Q: The target is hydroxymyristoyl-ACP dehydratase from a Gammaproteobacteria bacterium.

Target sequence: MVNDSVNLRVAVSHPCFPGHFPGNPIVPGVVILDMVTENILARYPGCRISGFPKVKFLSPLSPDIEFLLTWEERPDGDIDFYCDTENLRLVQGRIRLDKTR

Starting nanobody, numbered sequentially along the chain: QVQLQESGGGLEQPGGSLRLSCATSGVTLSFIVVGWYRQAPGKQRELVATFIGFYRINYADFVEGRFTISRDNAKNTVYLQMNGLRPEDTAVYYCHAQVFDGIGGESGDYWGQGTQVTVSS

The predicted pose of the binder on its target:
């Protein structure tokens, strides 16, 4: 299995922060998943996401905090992914990919 | 606390249209993965269409531009407009929400009870 990685962050200007939460901005978990999806799909042209069989959020993410996305292919074709700050695991999970026609 | 309820299924002829609705409570639609799956007799449940967060929409290949997912955030309702129906679209259609708002015990998968779509052969 080959690991691949990319450094990411969510800028404080992201439209997810108004209302999430006043006085305490925290990145919604689905925003992290959307970024994961975008970056993984960039490496697999001709694929689409068909689901997230497993996702566990372990730590909150603040605006502008850099995190590392890593992933590896499973034998069944699903992708295991991990997001980490320097000190903490943010999320780990699995993305199911299907080939488009 | 999270509740999903589908409606709008029924019997149609080939080439016809139906609009499915999923009323949601206990969620904010822009902060979840929400959409539609279907299960035909003897087959595994399969993705039809989903919203991922704010902007991303994902359709299964078999949709072929015939179905459109949409939502009304003010009404907490997700829709599936189904046009050009075919007999092979016959299935129970389920609303699905995948929620990630909590640390530890608050994330999970939620399913509606399903609504039957039948397209005559």

A: Every structure here, and every gain or loss in binding, is a computational estimate rather than a measurement.

Q: The first candidate combines S30W and R56P. Binder S30 grazes target V30, while binder R56 lies against target D34, T37 and E38, forming a salt bridge with D34. Is this a predicted improvement over the starting design?

A: No, it's a large step backward, with no reliable bound pose. Proline may distort CDR2 while removing arginine's contacts, but the bulky tryptophan could also be responsible. The start remains the working design.

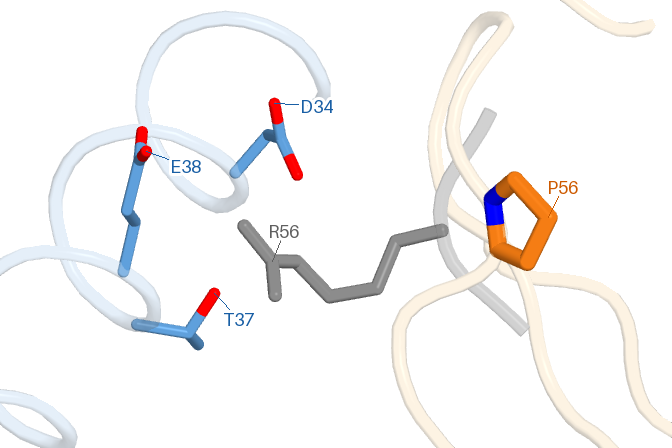
R56P is shown near target D34, T37 and E38, with the old side chain gray, the new one orange and target residues blue. Here and below, any dashes link polar atoms that lie close in one sampled model; the text goes by what most predictions agree on, which may be fewer bonds.

Q: Binder I32, in CDR1, only brushes target V30. What is the predicted binding consequence of I32L?

A: Decline. The binder can't be placed with confidence, and so faint an original contact doesn't explain the loss.

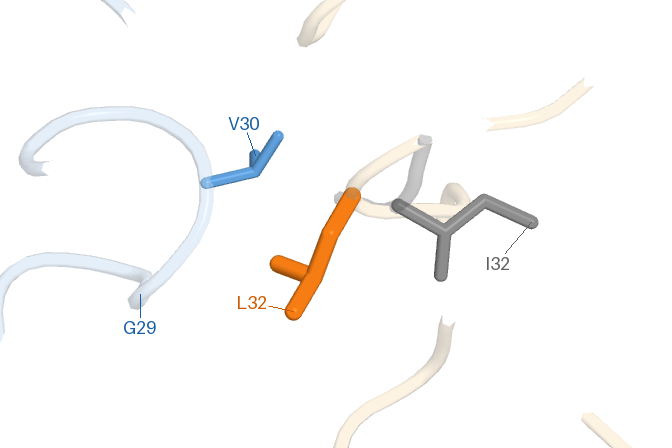
I32L is overlaid on the earlier design's pose beside target G29 and V30.

Q: Binder G104, in CDR3, just reaches target F57. Does predicted binding survive G104N intact?

A: No, it weakens, and the pose is uncertain. The loop may need glycine's flexibility or small size to approach this target strand.

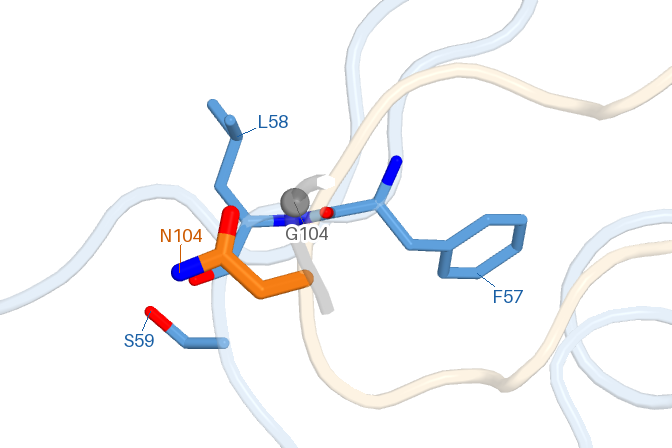
G104N is overlaid on the earlier design's pose near target F57, L58 and S59.

Q: Binder V33 rests on target F52, and binder F100 on target V30, L33, V55 and F57. Is V33L with F100Y expected to improve on the working design?

A: No, it's a major step backward, without a dependable pose. Both substitutions add bulk against nonpolar surface, and tyrosine's hydroxyl may be costly to bury there. Their effects can't be separated.

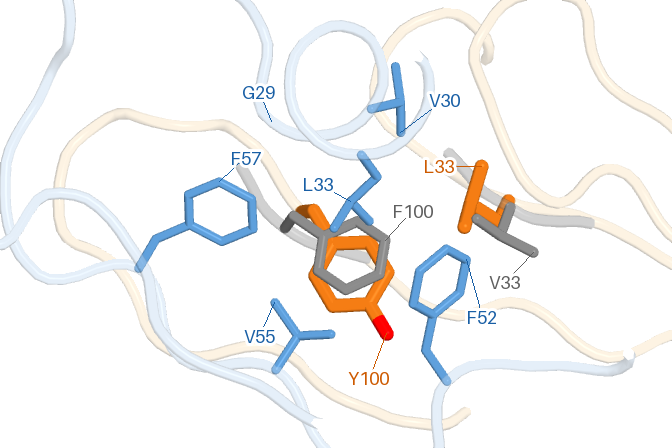
F100Y and V33L appear with target G29, V30, L33, F52, V55 and F57.

Q: Binder N58, in CDR2, hydrogen-bonds to the backbone of target I49. What verdict describes the predicted effect of N58G?

A: Decline, and a steep one. No trustworthy pose emerges. Glycine has no side chain to make that bond, which may anchor CDR2 to the target strand.

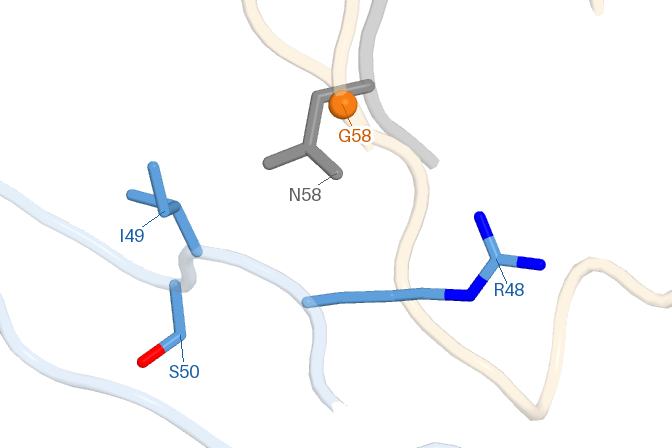
N58G is shown beside target R48, I49 and S50.

Q: Binder I32 skims target V30, and binder V33 leans on target F52. Does modelled binding survive I32S with V33P?

A: No, it weakens greatly, leaving the placement unresolved. Serine removes nonpolar bulk and proline removes a backbone hydrogen-bond donor, so either could unsettle CDR1.

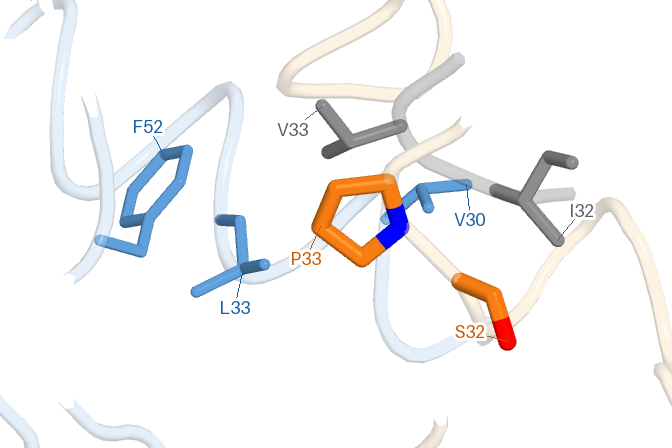
V33P and I32S appear with target V30, L33 and F52.

Q: N58R replaces the binder's link to the target I49 backbone, and S107K replaces a CDR3 residue lightly touching target V55. Is the pair a predicted improvement?

A: No, it's a long step backward, with no convincing pose. Long, charged side chains may fit poorly so close to the target's strands, though neither substitution is isolated.

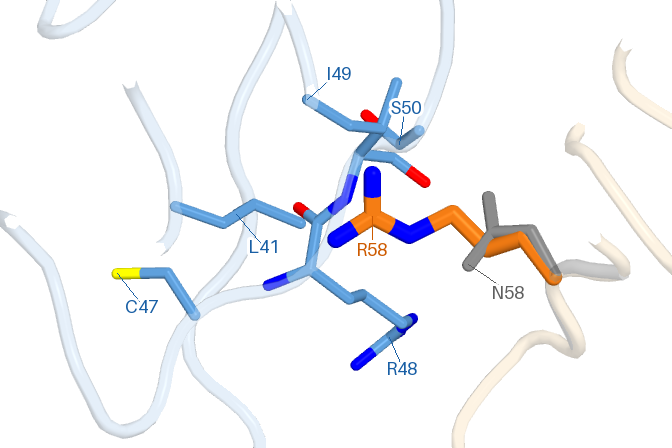
N58R is overlaid on the earlier design's pose near target L41, R48, I49 and S50.

Q: Binder I103, in CDR3, lies across target F57, L58, S59 and P60. What is the predicted consequence of I103L?

A: Decline, with the bound arrangement in doubt. Leucine is similarly nonpolar but branches farther from the backbone, so shape probably matters here.

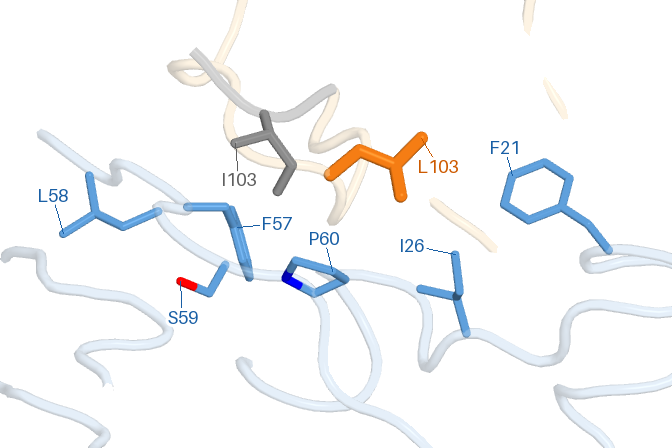
I103L is shown with target F57, L58, S59 and P60.

Q: N58Q changes the binder residue that bonds to the target I49 backbone. Does predicted binding come through intact?

A: No, it weakens, and the pose is unreliable. Glutamine keeps the amide but is one carbon longer, which suggests that reach matters as well as chemistry. The working design is still the start.

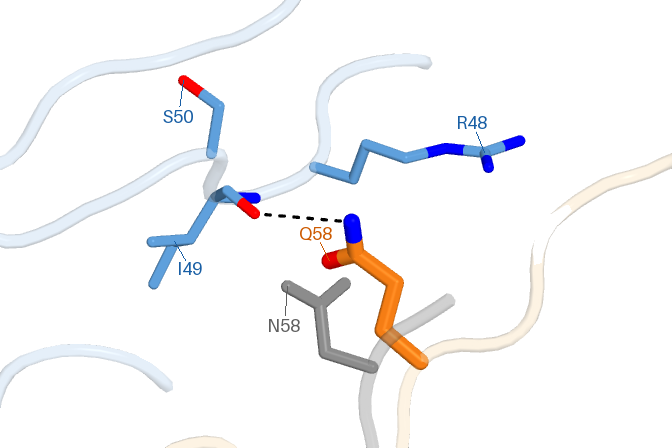
N58Q appears beside target R48, I49 and S50.

Q: The next candidate pairs R56Y with D101L. Binder R56 meets target D34, T37 and E38, while binder D101, in CDR3, has no lasting target contact. Is it a predicted improvement?

A: Yes, an improvement, and both substitutions enter the working design. Y56 gives up the salt bridge, settles against target L41, R48 and I49, and hydrogen-bonds to the I49 backbone. L101 has no steady partner on the target.

The pose also shifts. Binder L29, I32 and I52 gain contacts with target H20, L33 and S50 respectively, while binder F31 leaves target H20 and P28, and binder L47 leaves target S50. The aromatic ring plausibly suits the nonpolar surface between helix and strand, but D101L could contribute indirectly.

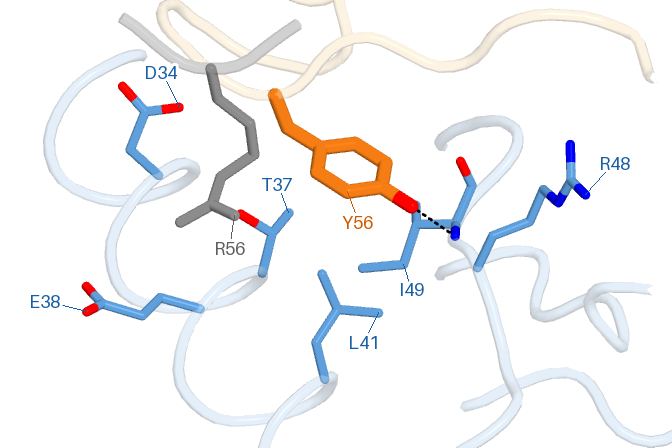
R56Y is shown with target D34, T37, E38, L41, R48 and I49.

Q: Binder G53, in CDR2, makes only glancing contact with target V30, D34 and F52. Which word sums up the computed effect of G53L?

A: Improvement, so L53 is carried forward. It nestles against target V30, L33, D34 and F52, probably filling a largely nonpolar space that glycine leaves open. Binder F54 gains packing against target V31 and D34, and binder Y56 against target T37. That apparently outweighs losing the F54 backbone's hydrogen bond to D34, the Y56 bond to target I49, and binder V33's contact with target F52.

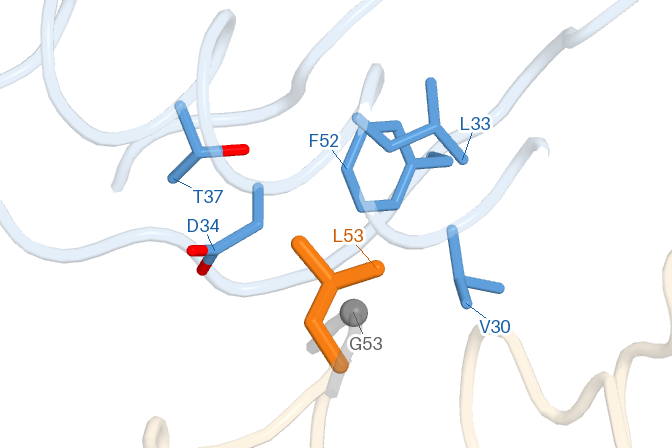
G53L appears among target V30, L33, D34, T37 and F52.

Q: In this working design, binder L29 has no persistent target contact, and binder F54 covers target V30, V31 and D34. Does predicted binding survive L29S with F54G?

A: No, it weakens. Neither new residue holds a target contact, and binder N58 trades its bond to the target I49 backbone for contact with S50. Losing the ring against the helix is a likely cause, though L29S may share the blame.

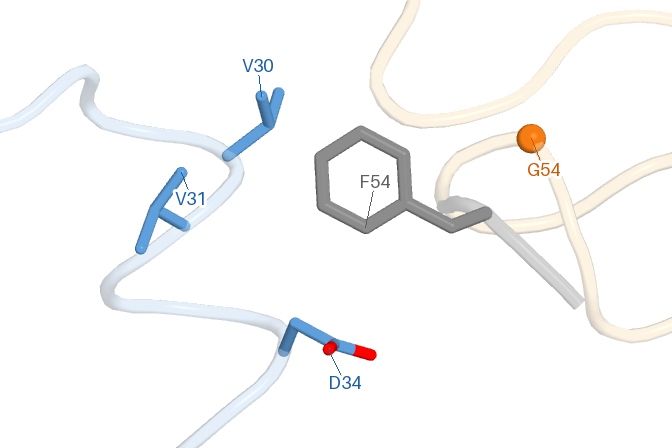
F54G is shown near target V30, V31 and D34.

Q: Binder L53 sits against target V30, L33, D34 and F52. Is L53N expected to be an improvement?

A: No, it's a big step backward, with no credible pose. Asparagine is close to leucine in size but polar, which suggests this space needs nonpolar character as well as bulk.

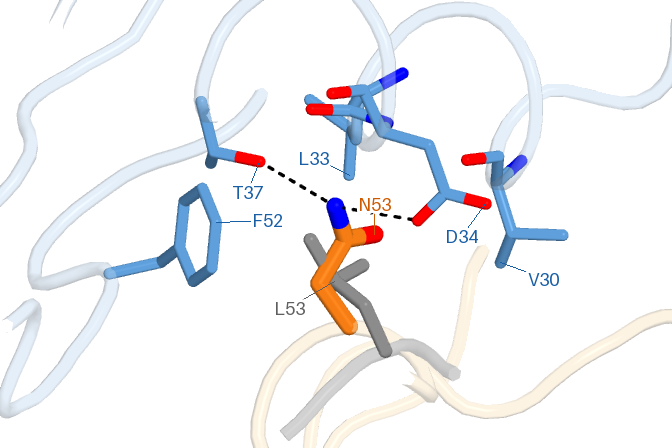
L53N appears with target V30, L33, D34, T37 and F52.

Q: L29D changes a CDR1 residue with no steady contact, and F54G changes the binder's ring on target V30, V31 and D34. What is predicted for them together?

A: Decline. Binder D29 only grazes target H20 and V30, and G54 keeps no contact. Binder N58 again swaps its target I49 bond for contact with S50, while binder G105 gains a backbone hydrogen bond with target F57. Both candidates containing F54G fall behind, which points to the ring without isolating it.

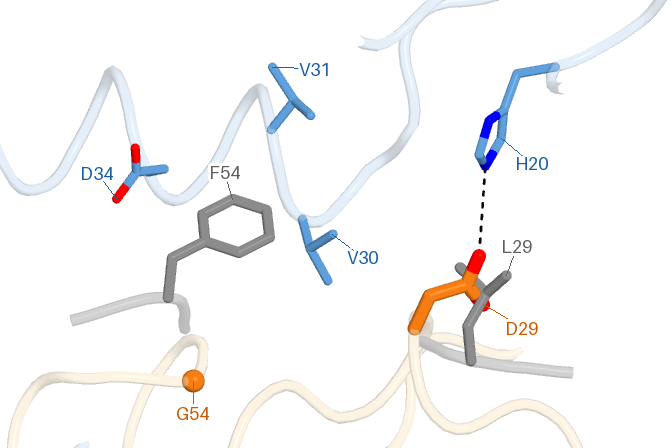
F54G and L29D are shown with target H20, V30, V31 and D34.

Q: Binder Y55, in CDR2, just brushes target D34, and binder F100, in CDR3, now rests only on target F57. Does modelled binding survive Y55A with F100L?

A: Yes, and it improves, so both join the working design. L100 contacts target G29, V55 and F57, while A55 has no stable contact. Binder L29 gains target P28 and V30, and binder I103 gains target F57. The smaller leucine may seat CDR3 more snugly, although removing the tyrosine could also help.

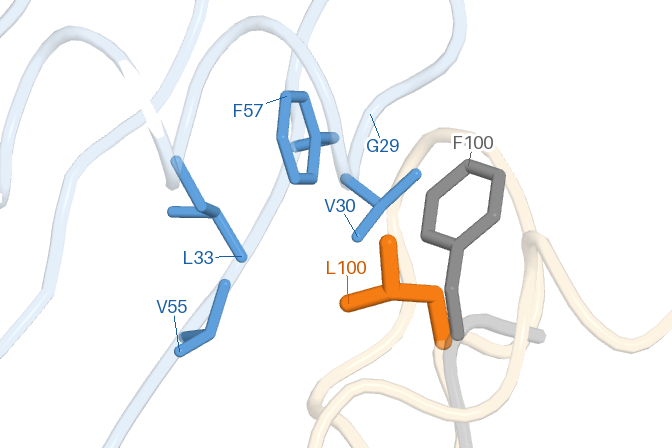
F100L appears beside target G29, V30, L33, V55 and F57.

Q: With binder L100 against target G29, V55 and F57, is L100R a predicted improvement?

A: No, it's a severe step backward. Arginine retains only target F57, and binder L29 loses target P28 and V30. A long, charged side chain probably suits this nonpolar patch poorly.

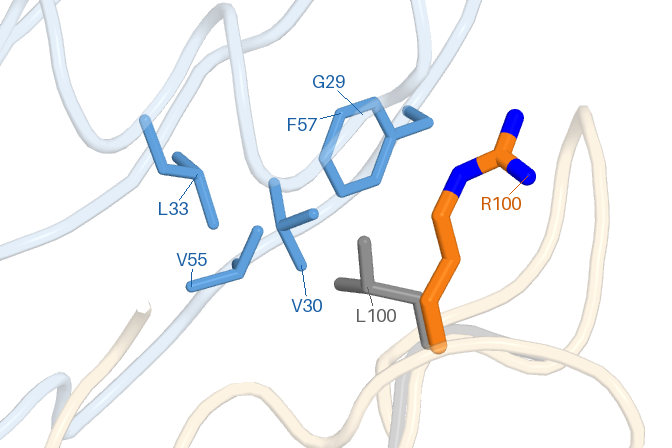
L100R is shown near target G29, V30, L33, V55 and F57.

Q: Binder Y56 lies on target T37, L41 and I49, and binder Q98, in CDR3, hydrogen-bonds to the target F52 backbone. What word describes the expected effect of Y56L with Q98H?

A: Decline, by a wide margin. H98 keeps the bond and also presses against F52, but L56 makes no lasting contact. Binder L29 loses target P28 and V30, and binder L53 loses V30 too. Leucine may lack tyrosine's reach, though the histidine can't be cleared.

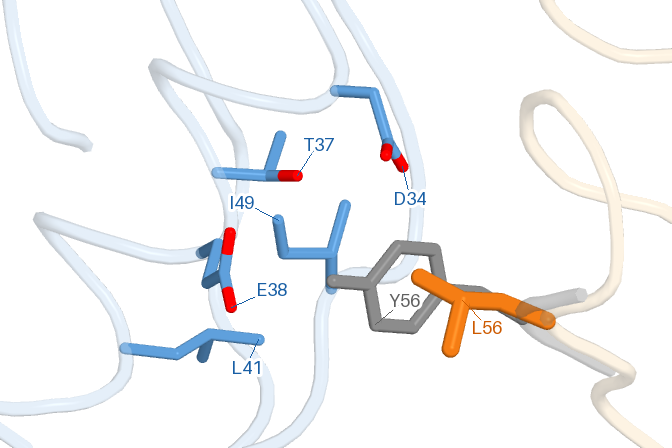
Y56L appears with target D34, T37, E38, L41 and I49.

Q: Which design comes out best overall?

A: The one carrying G53L, Y55A, R56Y, F100L and D101L. It is predicted to bind far better than the start, with a confidently modelled interface.

Final sequence: QVQLQESGGGLEQPGGSLRLSCATSGVTLSFIVVGWYRQAPGKQRELVATFILFAYINYADFVEGRFTISRDNAKNTVYLQMNGLRPEDTAVYYCHAQVLLGIGGESGDYWGQGTQVTVSS

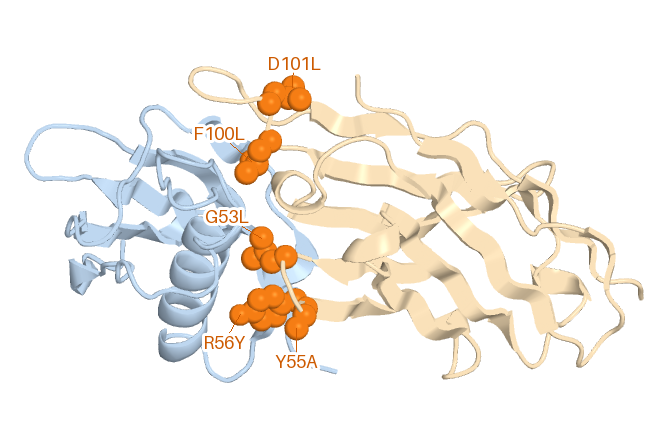
The final complex shows the target in pale blue and the binder in pale orange, with side chains that differ from the start as orange spheres.

Q: What does this target want from a binder?

A: The predictions favor well-fitted nonpolar side chains on the target's helix and neighboring strands. In CDR2, that means leucine at 53 against target V30, L33 and F52, with aromatic rings at 54, by target V30 and V31, and at 56, by target T37, L41 and I49. In CDR3, they favor leucine at 100 by target V55 and F57, and isoleucine at 103 along target F57 to P60. Binder L29, I32 and I52 extend this surface.

They also favor short-reaching asparagine at binder 58, bonded to target R48 and the I49 backbone. The final model adds hydrogen bonds to the target backbone, from binder Q98 to F52, from binder G104 to F57, and from binder E106 and S107 to V55, plus a salt bridge between binder D61 and target R101.

The predictions argue against asparagine at binder 53, arginine at 100, replacing N58 or G104, and even swapping I32 or I103 for leucine. Prolines at 33 or 56 and loss of the rings at 54 or 56 also look unfavorable, though that evidence comes only from paired substitutions.